Interviewer: How does the starting antibody Fv sit on its target, an excisionase family DNA binding protein from Nocardiaceae?

Target: MSVTLKEIRESDSPTIPVQTGADLACVDVRTFRKGIEDGTIPAIRIGKRVLVLREPFLALLGVTND

Starting design: VH: EVQLLESGGGLVQPGGSLRLSCAASGFTFSSNFMAWVRQAPGKGLEWVSLLVDPDDETYYADSVKGRFTISRDNSKNTLFLQMNRLRVEDTAVYFCVRHDFGKYGTMELWGRGTLVTVSS VL: DIQMTQSPSTLSASVGDRVTMTCRASQTINSYLAWYQQKPGKAPKLLIYQASRLESGIPSRFSGSGSGTEFTLTISSLQPDDVATYYCQQYKSGFTFGLGTKVEIK

Computed backbone of the complex, before any changes:
Amino acid sequence: MSVTLKEIRESDSPTIPVQTGADLACVDVRTFRKGIEDGTIPAIRIGKRVLVLREPFLALLGVTND
Amino acid sequence: EVQLLESGGGLVQPGGSLRLSCAASGFTFSSNFMAWVRQAPGKGLEWVSLLVDPDDETYYADSVKGRFTISRDNSKNTLFLQMNRLRVEDTAVYFCVRHDFGKYGTMELWGRGTLVTVSS
Amino acid sequence: DIQMTQSPSTLSASVGDRVTMTCRASQTINSYLAWYQQKPGKAPKLLIYQASRLESGIPSRFSGSGSGTEFTLTISSLQPDDVATYYCQQYKSGFTFGLGTKVEIK
Repeated sequence: MSVTLKEIRESDSPTIPVQTGADLACVDVRTFRKGIEDGTIPAIRIGKRVLVLREPFLALLGVTND
Repeated sequence: EVQLLESGGGLVQPGGSLRLSCAASGFTFSSNFMAWVRQAPGKGLEWVSLLVDPDDETYYADSVKGRFTISRDNSKNTLFLQMNRLRVEDTAVYFCVRHDFGKYGTMELWGRGTLVTVSS
Repeated sequence: DIQMTQSPSTLSASVGDRVTMTCRASQTINSYLAWYQQKPGKAPKLLIYQASRLESGIPSRFSGSGSGTEFTLTISSLQPDDVATYYCQQYKSGFTFGLGTKVEIK
């Protein structure tokens, strides 16, 4: 993964690329996309684009670090 | 105070053009999804167009594709909707809207609307 | 496209009544459902998002429930201030509104 959790927490972007989300969740992208479809992963679809919603996704991952 | 204020509505003949403006105050457009939603008199709500930051990707309802163009000028904190080849069925109040991503992209902030009337 | 069907189209009730209206999606939208209130001459106001989460500043007499394809907005005790049209909206894929339920007081 080329992007850290800290970088995503500090980002102004309201969304995260799907691959970045999968890497942060430590799952392959196919598993991550299945979670998007079944509603486990907070995301919306607009046209052909799937947008992972940064704030709800970070909340799903938890905020506490060592 | 956080507000959206639309302007530029009016009466236009079929085939004509109008440009709507939406001035934002109390926040900046960066890192926000801005949209237009319309409501024909006495009818329900119809999503029209969306501008996605930061890539400025644009999305349109099928009913307006090829005729309407959404854009912004960040230096003026203003969203635009260029409406060309207008039809009578485009008659509506047009609302400027901001999506809230903490609320999963729902439309939490609405302007007061500006009326567009397309009539001979 | 995901179609949203609201019922009833008009609902008439007395002050204090429990009022329920429904919204059905043509395919699953998980919990990606919002409810808006609109009074004549005004912009819509967000009431509920993610099917059941109450927006800040909205009275607790409003509640939402459902997931998948069928959703309900409930007003536990109707007040005169609640006379309005209520729209559901899906945002799972694109953004589609229902046609609205108009709530009136008898």

Designer: The heavy chain (HC) covers target P14, L53 and I46, with HC E57 salt-bridged to R49. The light chain (LC) hydrogen-bonds to the backbone of the strand at A43 and R45. All structures and outcomes here are computed, not measured. Numbering is sequential along each chain, and residues without a chain label are the target's.

Interviewer: Take HC F101D, in CDR-H3, where the phenylalanine rests against P14 and L53.

Designer: It is predicted to improve binding and becomes the parent, the design subsequent variants are compared with. Aspartate keeps both contacts and hydrogen-bonds to the E55 backbone, which may outweigh their like charges.

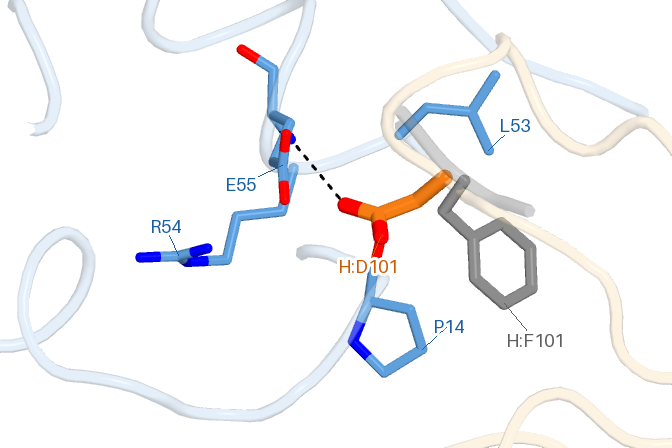
HC F101D beside P14, L53 and E55, with the old side chain gray, the new orange and target residues blue. Only one of the repeated predictions is pictured each time, with dashes for its possible hydrogen bonds; only those that persist from model to model count as bonds in the text.

Interviewer: What about HC S30G+G102D+Y104K + LC S93N? HC Y104 lies against P42, L53 and P56; the others graze D12, E55, P56 and R45.

Designer: That comes out far behind in the prediction, with no reliable pose. Putting a charge on that nonpolar patch is one possible cause.

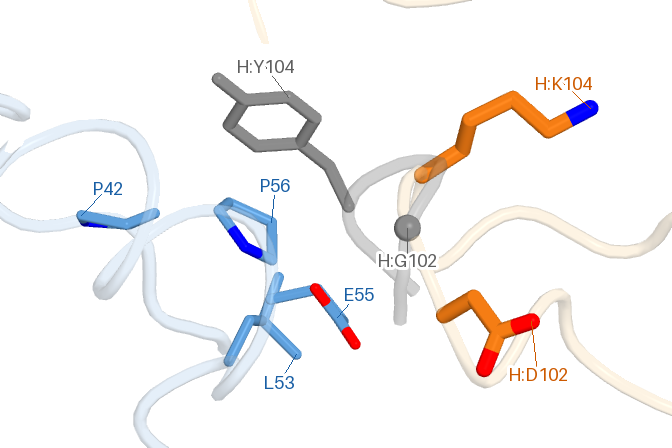
HC G102D+Y104K near P42, L53, E55 and P56.

Interviewer: And HC Y59V? This CDR-H2 tyrosine contacts I46 and R49.

Designer: It underperforms in silico. Valine retains only I46, probably being too short to span both.

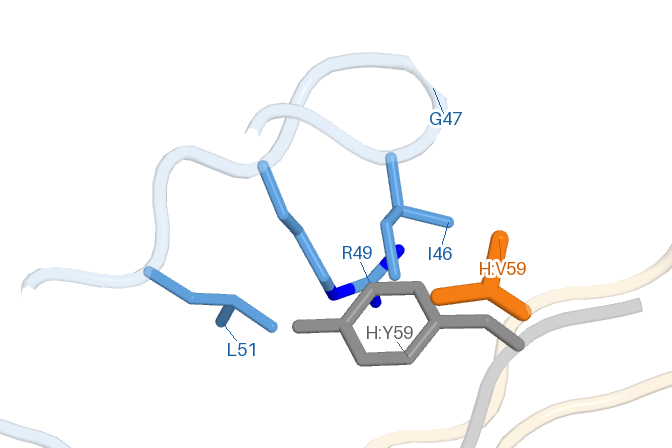
HC Y59V near I46 and R49.

Interviewer: LC N30F replaces a CDR-L1 asparagine that skims E37, D38 and G39. What happens?

Designer: Predicted binding weakens. The ring meets D38 and G39, but LC Y32 loses its packing against A43 and LC K92 trades a backbone bond at E37 for one at A43. Those shifts may cancel the gain.

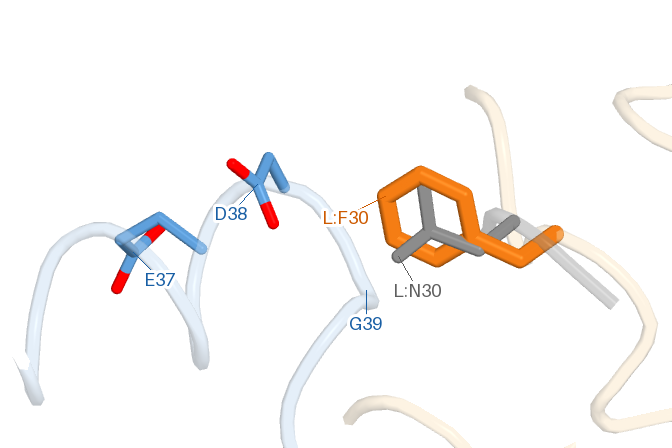
LC N30F near E37, D38 and G39.

Interviewer: HC N32, in CDR-H1, only brushes P14. How does HC N32Y fare?

Designer: The prediction is essentially unchanged, so the parent stays. Tyrosine hardly reaches P14 either.

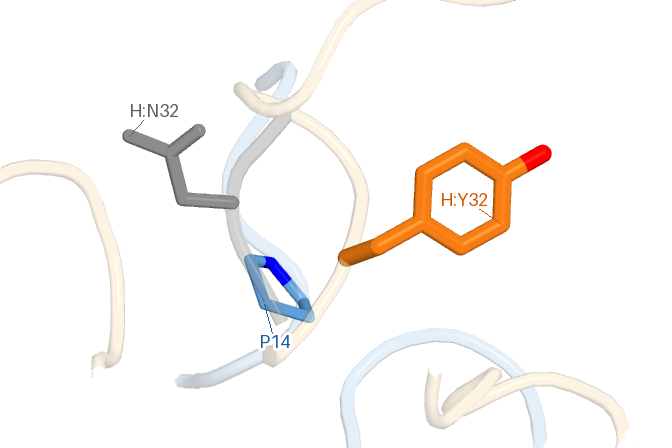
HC N32Y near P14.

Interviewer: Consider HC S30T+E57L + LC N30Y+S93R. HC E57 pairs with R49; the rest lightly touch D12, E37 to G39, and R45.

Designer: The set is predicted to impair binding. The tyrosine bonds to the E37 backbone and the arginine pairs with E37, but it also approaches the positive R45, and leucine forfeits the R49 salt bridge. Either could be costly.

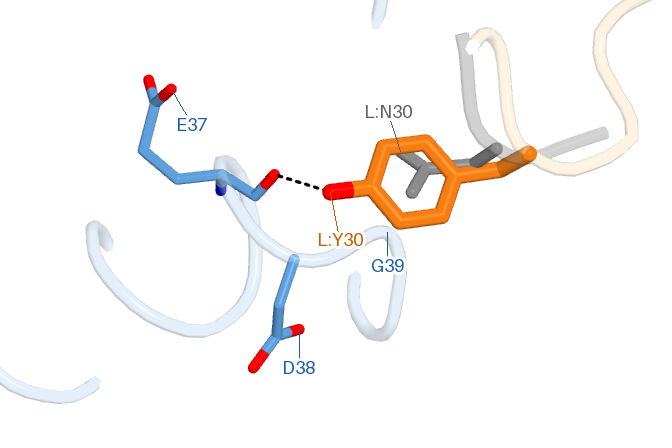
LC N30Y near E37, D38 and G39.

Interviewer: And HC L50F + LC Y91E+S93R+F95L? HC L50 contacts I46 and LC F95 both I44 and I46, while LC Y91 and LC S93 graze I44 and R45.

Designer: It underperforms badly in silico and has no dependable placement. Reshaping the cover over two isoleucines while adding charges nearby may be too disruptive.

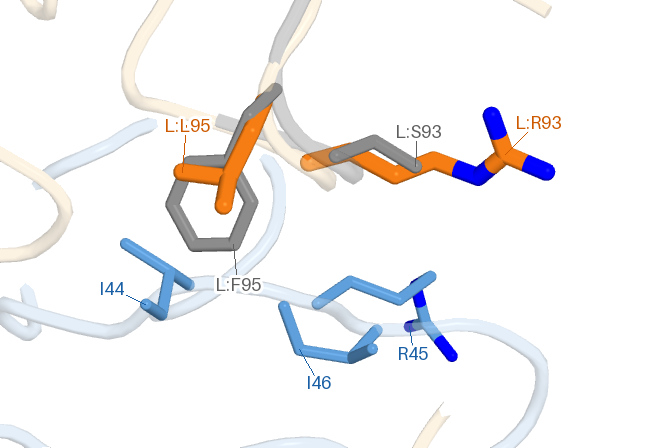
LC S93R+F95L laid onto the parent's pose, near I44, R45 and I46.

Interviewer: What of HC N32I+P54F+D101E + LC G94H? The first two skim S13 to T15, HC D101 holds P14, L53 and E55, and LC G94 bonds backbone to backbone with R45.

Designer: This is predicted to bind far more weakly. Glutamate gains a salt bridge to R54 and histidine a bond to G47, but the L53 contact and E55 backbone bond go, as does LC F95's contact with I44. Those losses may matter more.

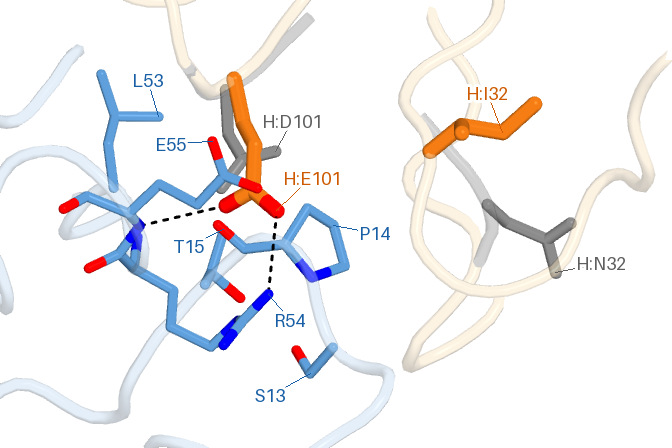
HC N32I+D101E near P14, L53, R54 and E55.

Interviewer: HC F33L+E57Y+Y104V + LC G94Y alters HC F33, against P14, I44 and L53, along with the R49 bridge, the ring over P42 and the glycine at R45. The result?

Designer: It falls far behind in the prediction, without a trustworthy pose. Four contact residues change together, so none can be singled out.

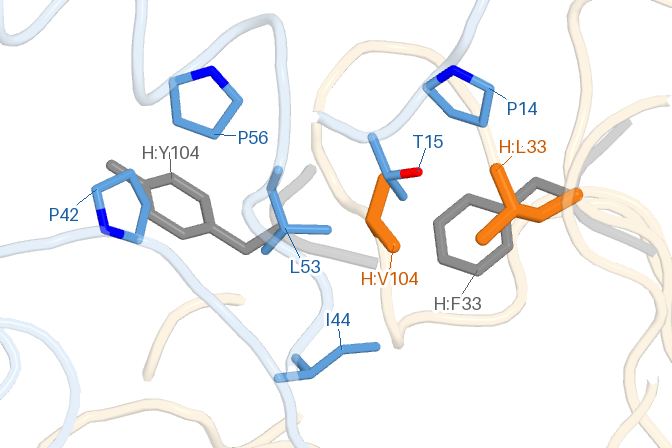
HC F33L+Y104V laid onto the parent's pose, near P14, P42, L53 and P56.

Interviewer: How about HC S30R + LC N30F+Y91L+K92R? LC K92, in CDR-L3, bonds to the E37 and R45 backbones; the others brush D12, E37 to G39, and I44.

Designer: It outperforms in silico and becomes the parent. HC R30 salt-bridges to D12, and LC R92 bonds to the backbones of I36, A43 and R45, despite the like charge of R45. LC F30 meets D38 and G39, but since it hurt alone, the gain probably depends on its companions.

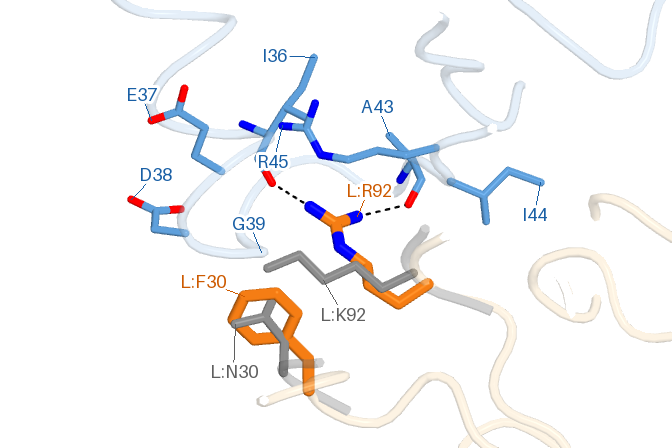
LC N30F+K92R near I36, D38, G39, A43 and R45.

Interviewer: And HC N32A+F33S + LC F30P+S93R? The phenylalanines cover P14 and L53, and D38 and G39, respectively; the others graze P14 and R45.

Designer: Predicted binding is much weaker. Both rings' packing largely vanishes, a plausible cause, and the arginine again pairs with E37 while crowding R45.

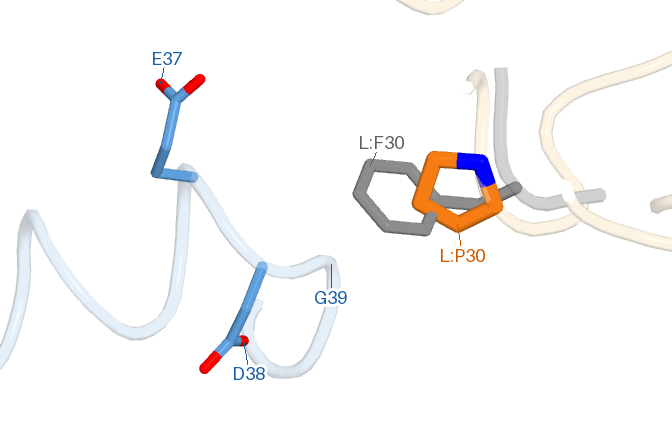
LC F30P near E37, D38 and G39.

Interviewer: What does LC S93D do, where serine just reaches R45?

Designer: It comes out level in the prediction and is not kept. Aspartate lies against R45 but forms no salt bridge.

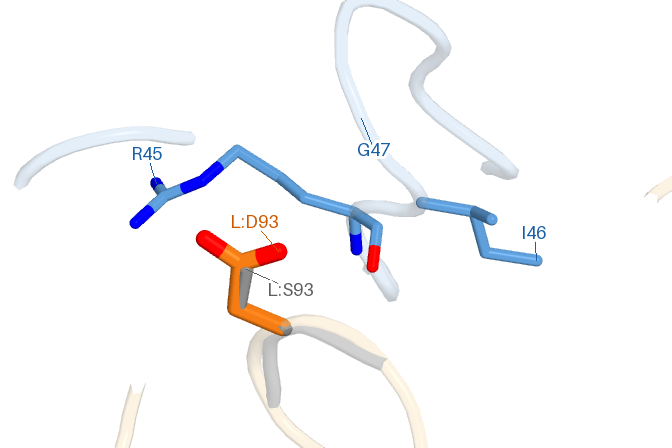
LC S93D near R45.

Interviewer: Take HC R30F+L50K+G105A + LC Y32F. HC R30 pairs with D12, LC Y32 bonds to the A43 backbone, and the others skim I46, L51 and L53.

Designer: That is predicted to impair binding severely, and its placement is uncertain. Lysine beside nonpolar I46 and L51 is one suspect; the edits also remove two polar partners.

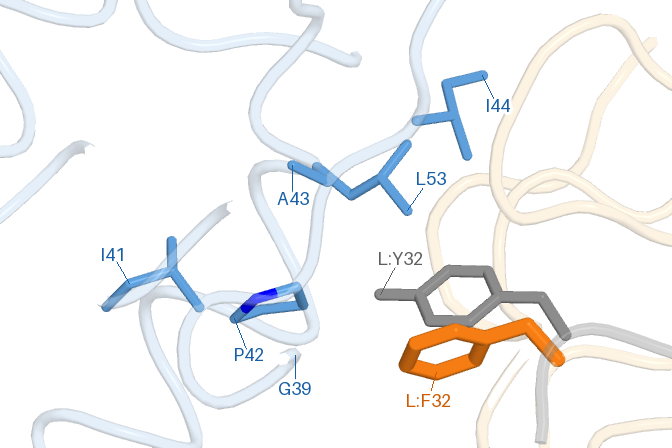
LC Y32F laid onto the parent's pose, near P42, A43 and I44.

Interviewer: And HC N32I+G102Q + LC Y32H+L91I? Apart from LC Y32 at A43, these touch only lightly, at P14, E55, P56 and I44.

Designer: It performs about equally in silico, leaving the parent in place. Glutamine reaches E55 while histidine gives up the A43 bond, suggesting that bond is dispensable.

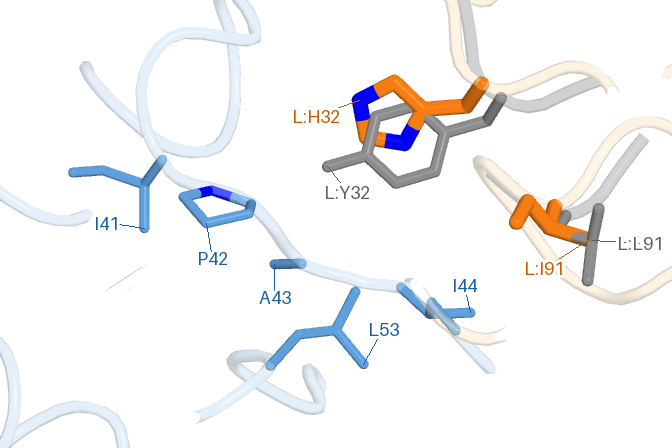
LC Y32H+L91I near A43 and I44.

Interviewer: What about HC R30S+D53G + LC F30N+Y32N, which restores both positions 30? The outgoing residues contact D12, T15, D38 and G39, and A43, respectively.

Designer: It is predicted to bind more tightly and becomes the parent. The D12 salt bridge and the T15 and A43 bonds go, but HC N32 bonds to the D12 backbone, HC V52 meets P14, HC P54 meets S13, and LC N30 bonds to the E37 backbone. Smaller residues may let the loops settle closer.

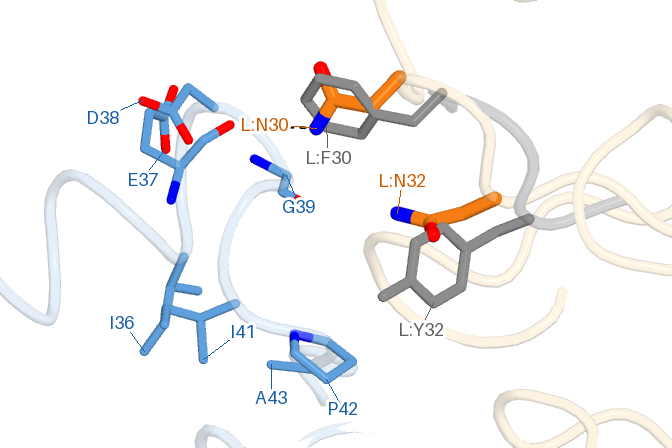
LC F30N+Y32N near E37, D38, G39 and A43.

Interviewer: And HC L50W+Y104F + LC R92H+S93Q? HC Y104 covers P42 and P56, LC R92 grips E37 and the R45 backbone, and the others graze I46, L51 and R45.

Designer: It comes out well behind in the prediction, although tryptophan spreads over I44, I46 and L51 and phenylalanine adds L53. Histidine loses the E37 salt bridge and HC N32 its D12 bond, possibly outweighing the extra packing.

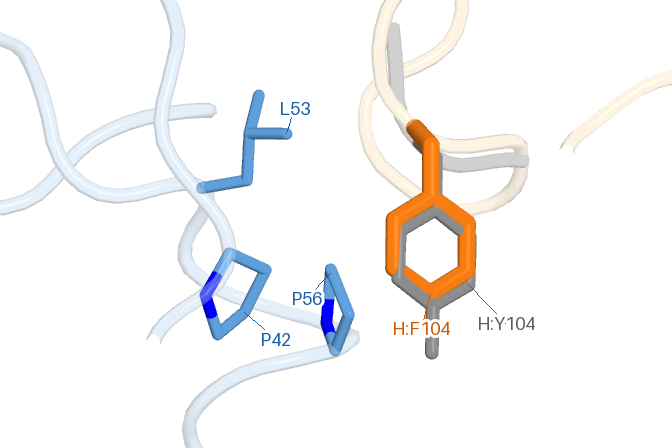
HC Y104F near P42, L53 and P56.

Interviewer: How does HC G53D+P54S+D101G+G105A do? HC P54 rests on S13, HC D101 holds P14, L53 and E55, and the glycines brush S13, P14, I44 and L53.

Designer: The variant underperforms in silico. Serine bonds to S13 and alanine meets I44, but losing the E55 and D12 backbone bonds may cost more.

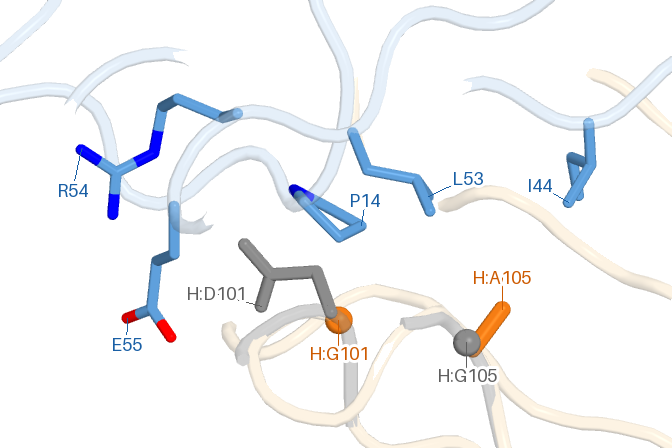
HC D101G+G105A near P14, I44, L53 and E55.

Interviewer: And HC G53Q+E57Q+Y59W + LC S93W? HC E57 pairs with R49, HC Y59 contacts I46 and R49, and the others skim S13, P14 and R45.

Designer: It is predicted to bind more weakly. The tryptophans add contacts, but the R49 salt bridge becomes a neutral hydrogen bond and the D12 bond disappears, which may explain it.

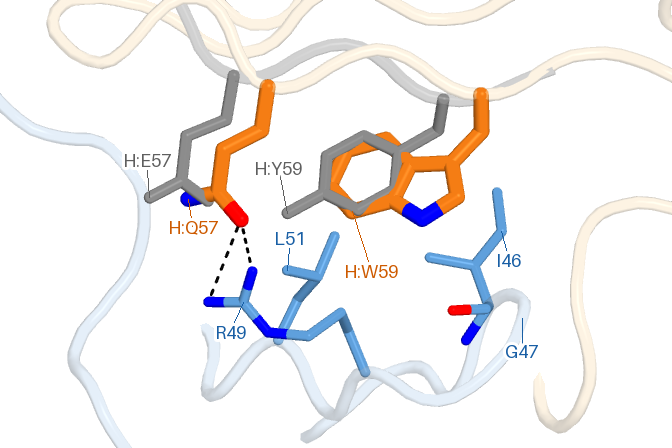
HC E57Q+Y59W near I46, R49 and L51.

Interviewer: Which design is best overall?

Designer: The one carrying HC D53G+F101D + LC Y32N+Y91L+K92R. It comes out far ahead of the start in the prediction, with a confidently modelled interface.

Final design: VH: EVQLLESGGGLVQPGGSLRLSCAASGFTFSSNFMAWVRQAPGKGLEWVSLLVGPDDETYYADSVKGRFTISRDNSKNTLFLQMNRLRVEDTAVYFCVRHDDGKYGTMELWGRGTLVTVSS VL: DIQMTQSPSTLSASVGDRVTMTCRASQTINSNLAWYQQKPGKAPKLLIYQASRLESGIPSRFSGSGSGTEFTLTISSLQPDDVATYYCQQLRSGFTFGLGTKVEIK

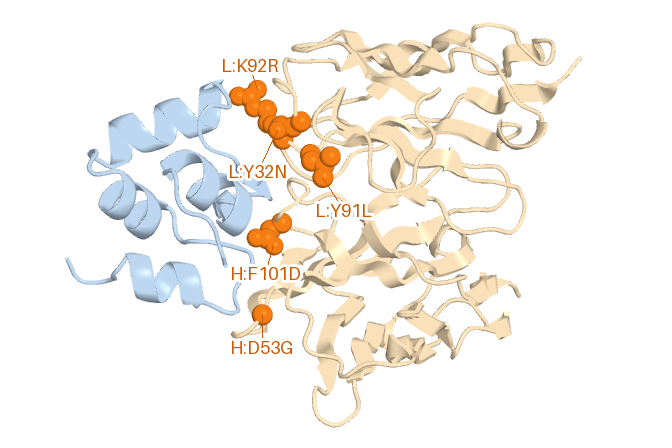
The final complex, with the target pale blue, the binder pale orange and side chains that differ from the start as orange spheres.

Interviewer: So what does this target want?

Designer: The predictions favor nonpolar cover with hydrogen bonds to exposed target backbone. That means rings at HC 33 over P14 and L53, HC 104 over P42 and P56, HC 59 across I46 and R49, and LC 95 over I44 and I46. The polar anchors are aspartate at HC 101 for the E55 backbone, glutamate at HC 57 for R49, asparagines at HC 32 and LC 30 for the D12 and E37 backbones, and arginine at LC 92 for E37. LC R92 and LC G94 also pair with the R45 backbone. Small residues seem to suit HC 53 and LC 32.

The predictions discourage valine at HC 59 and a lone switch to phenylalanine at LC 30. Arginine at LC 93 and replacements of HC L50 or HC Y104 appear only in losing variants, though always alongside other edits. Extra contacts seem a poor trade when they displace existing anchors.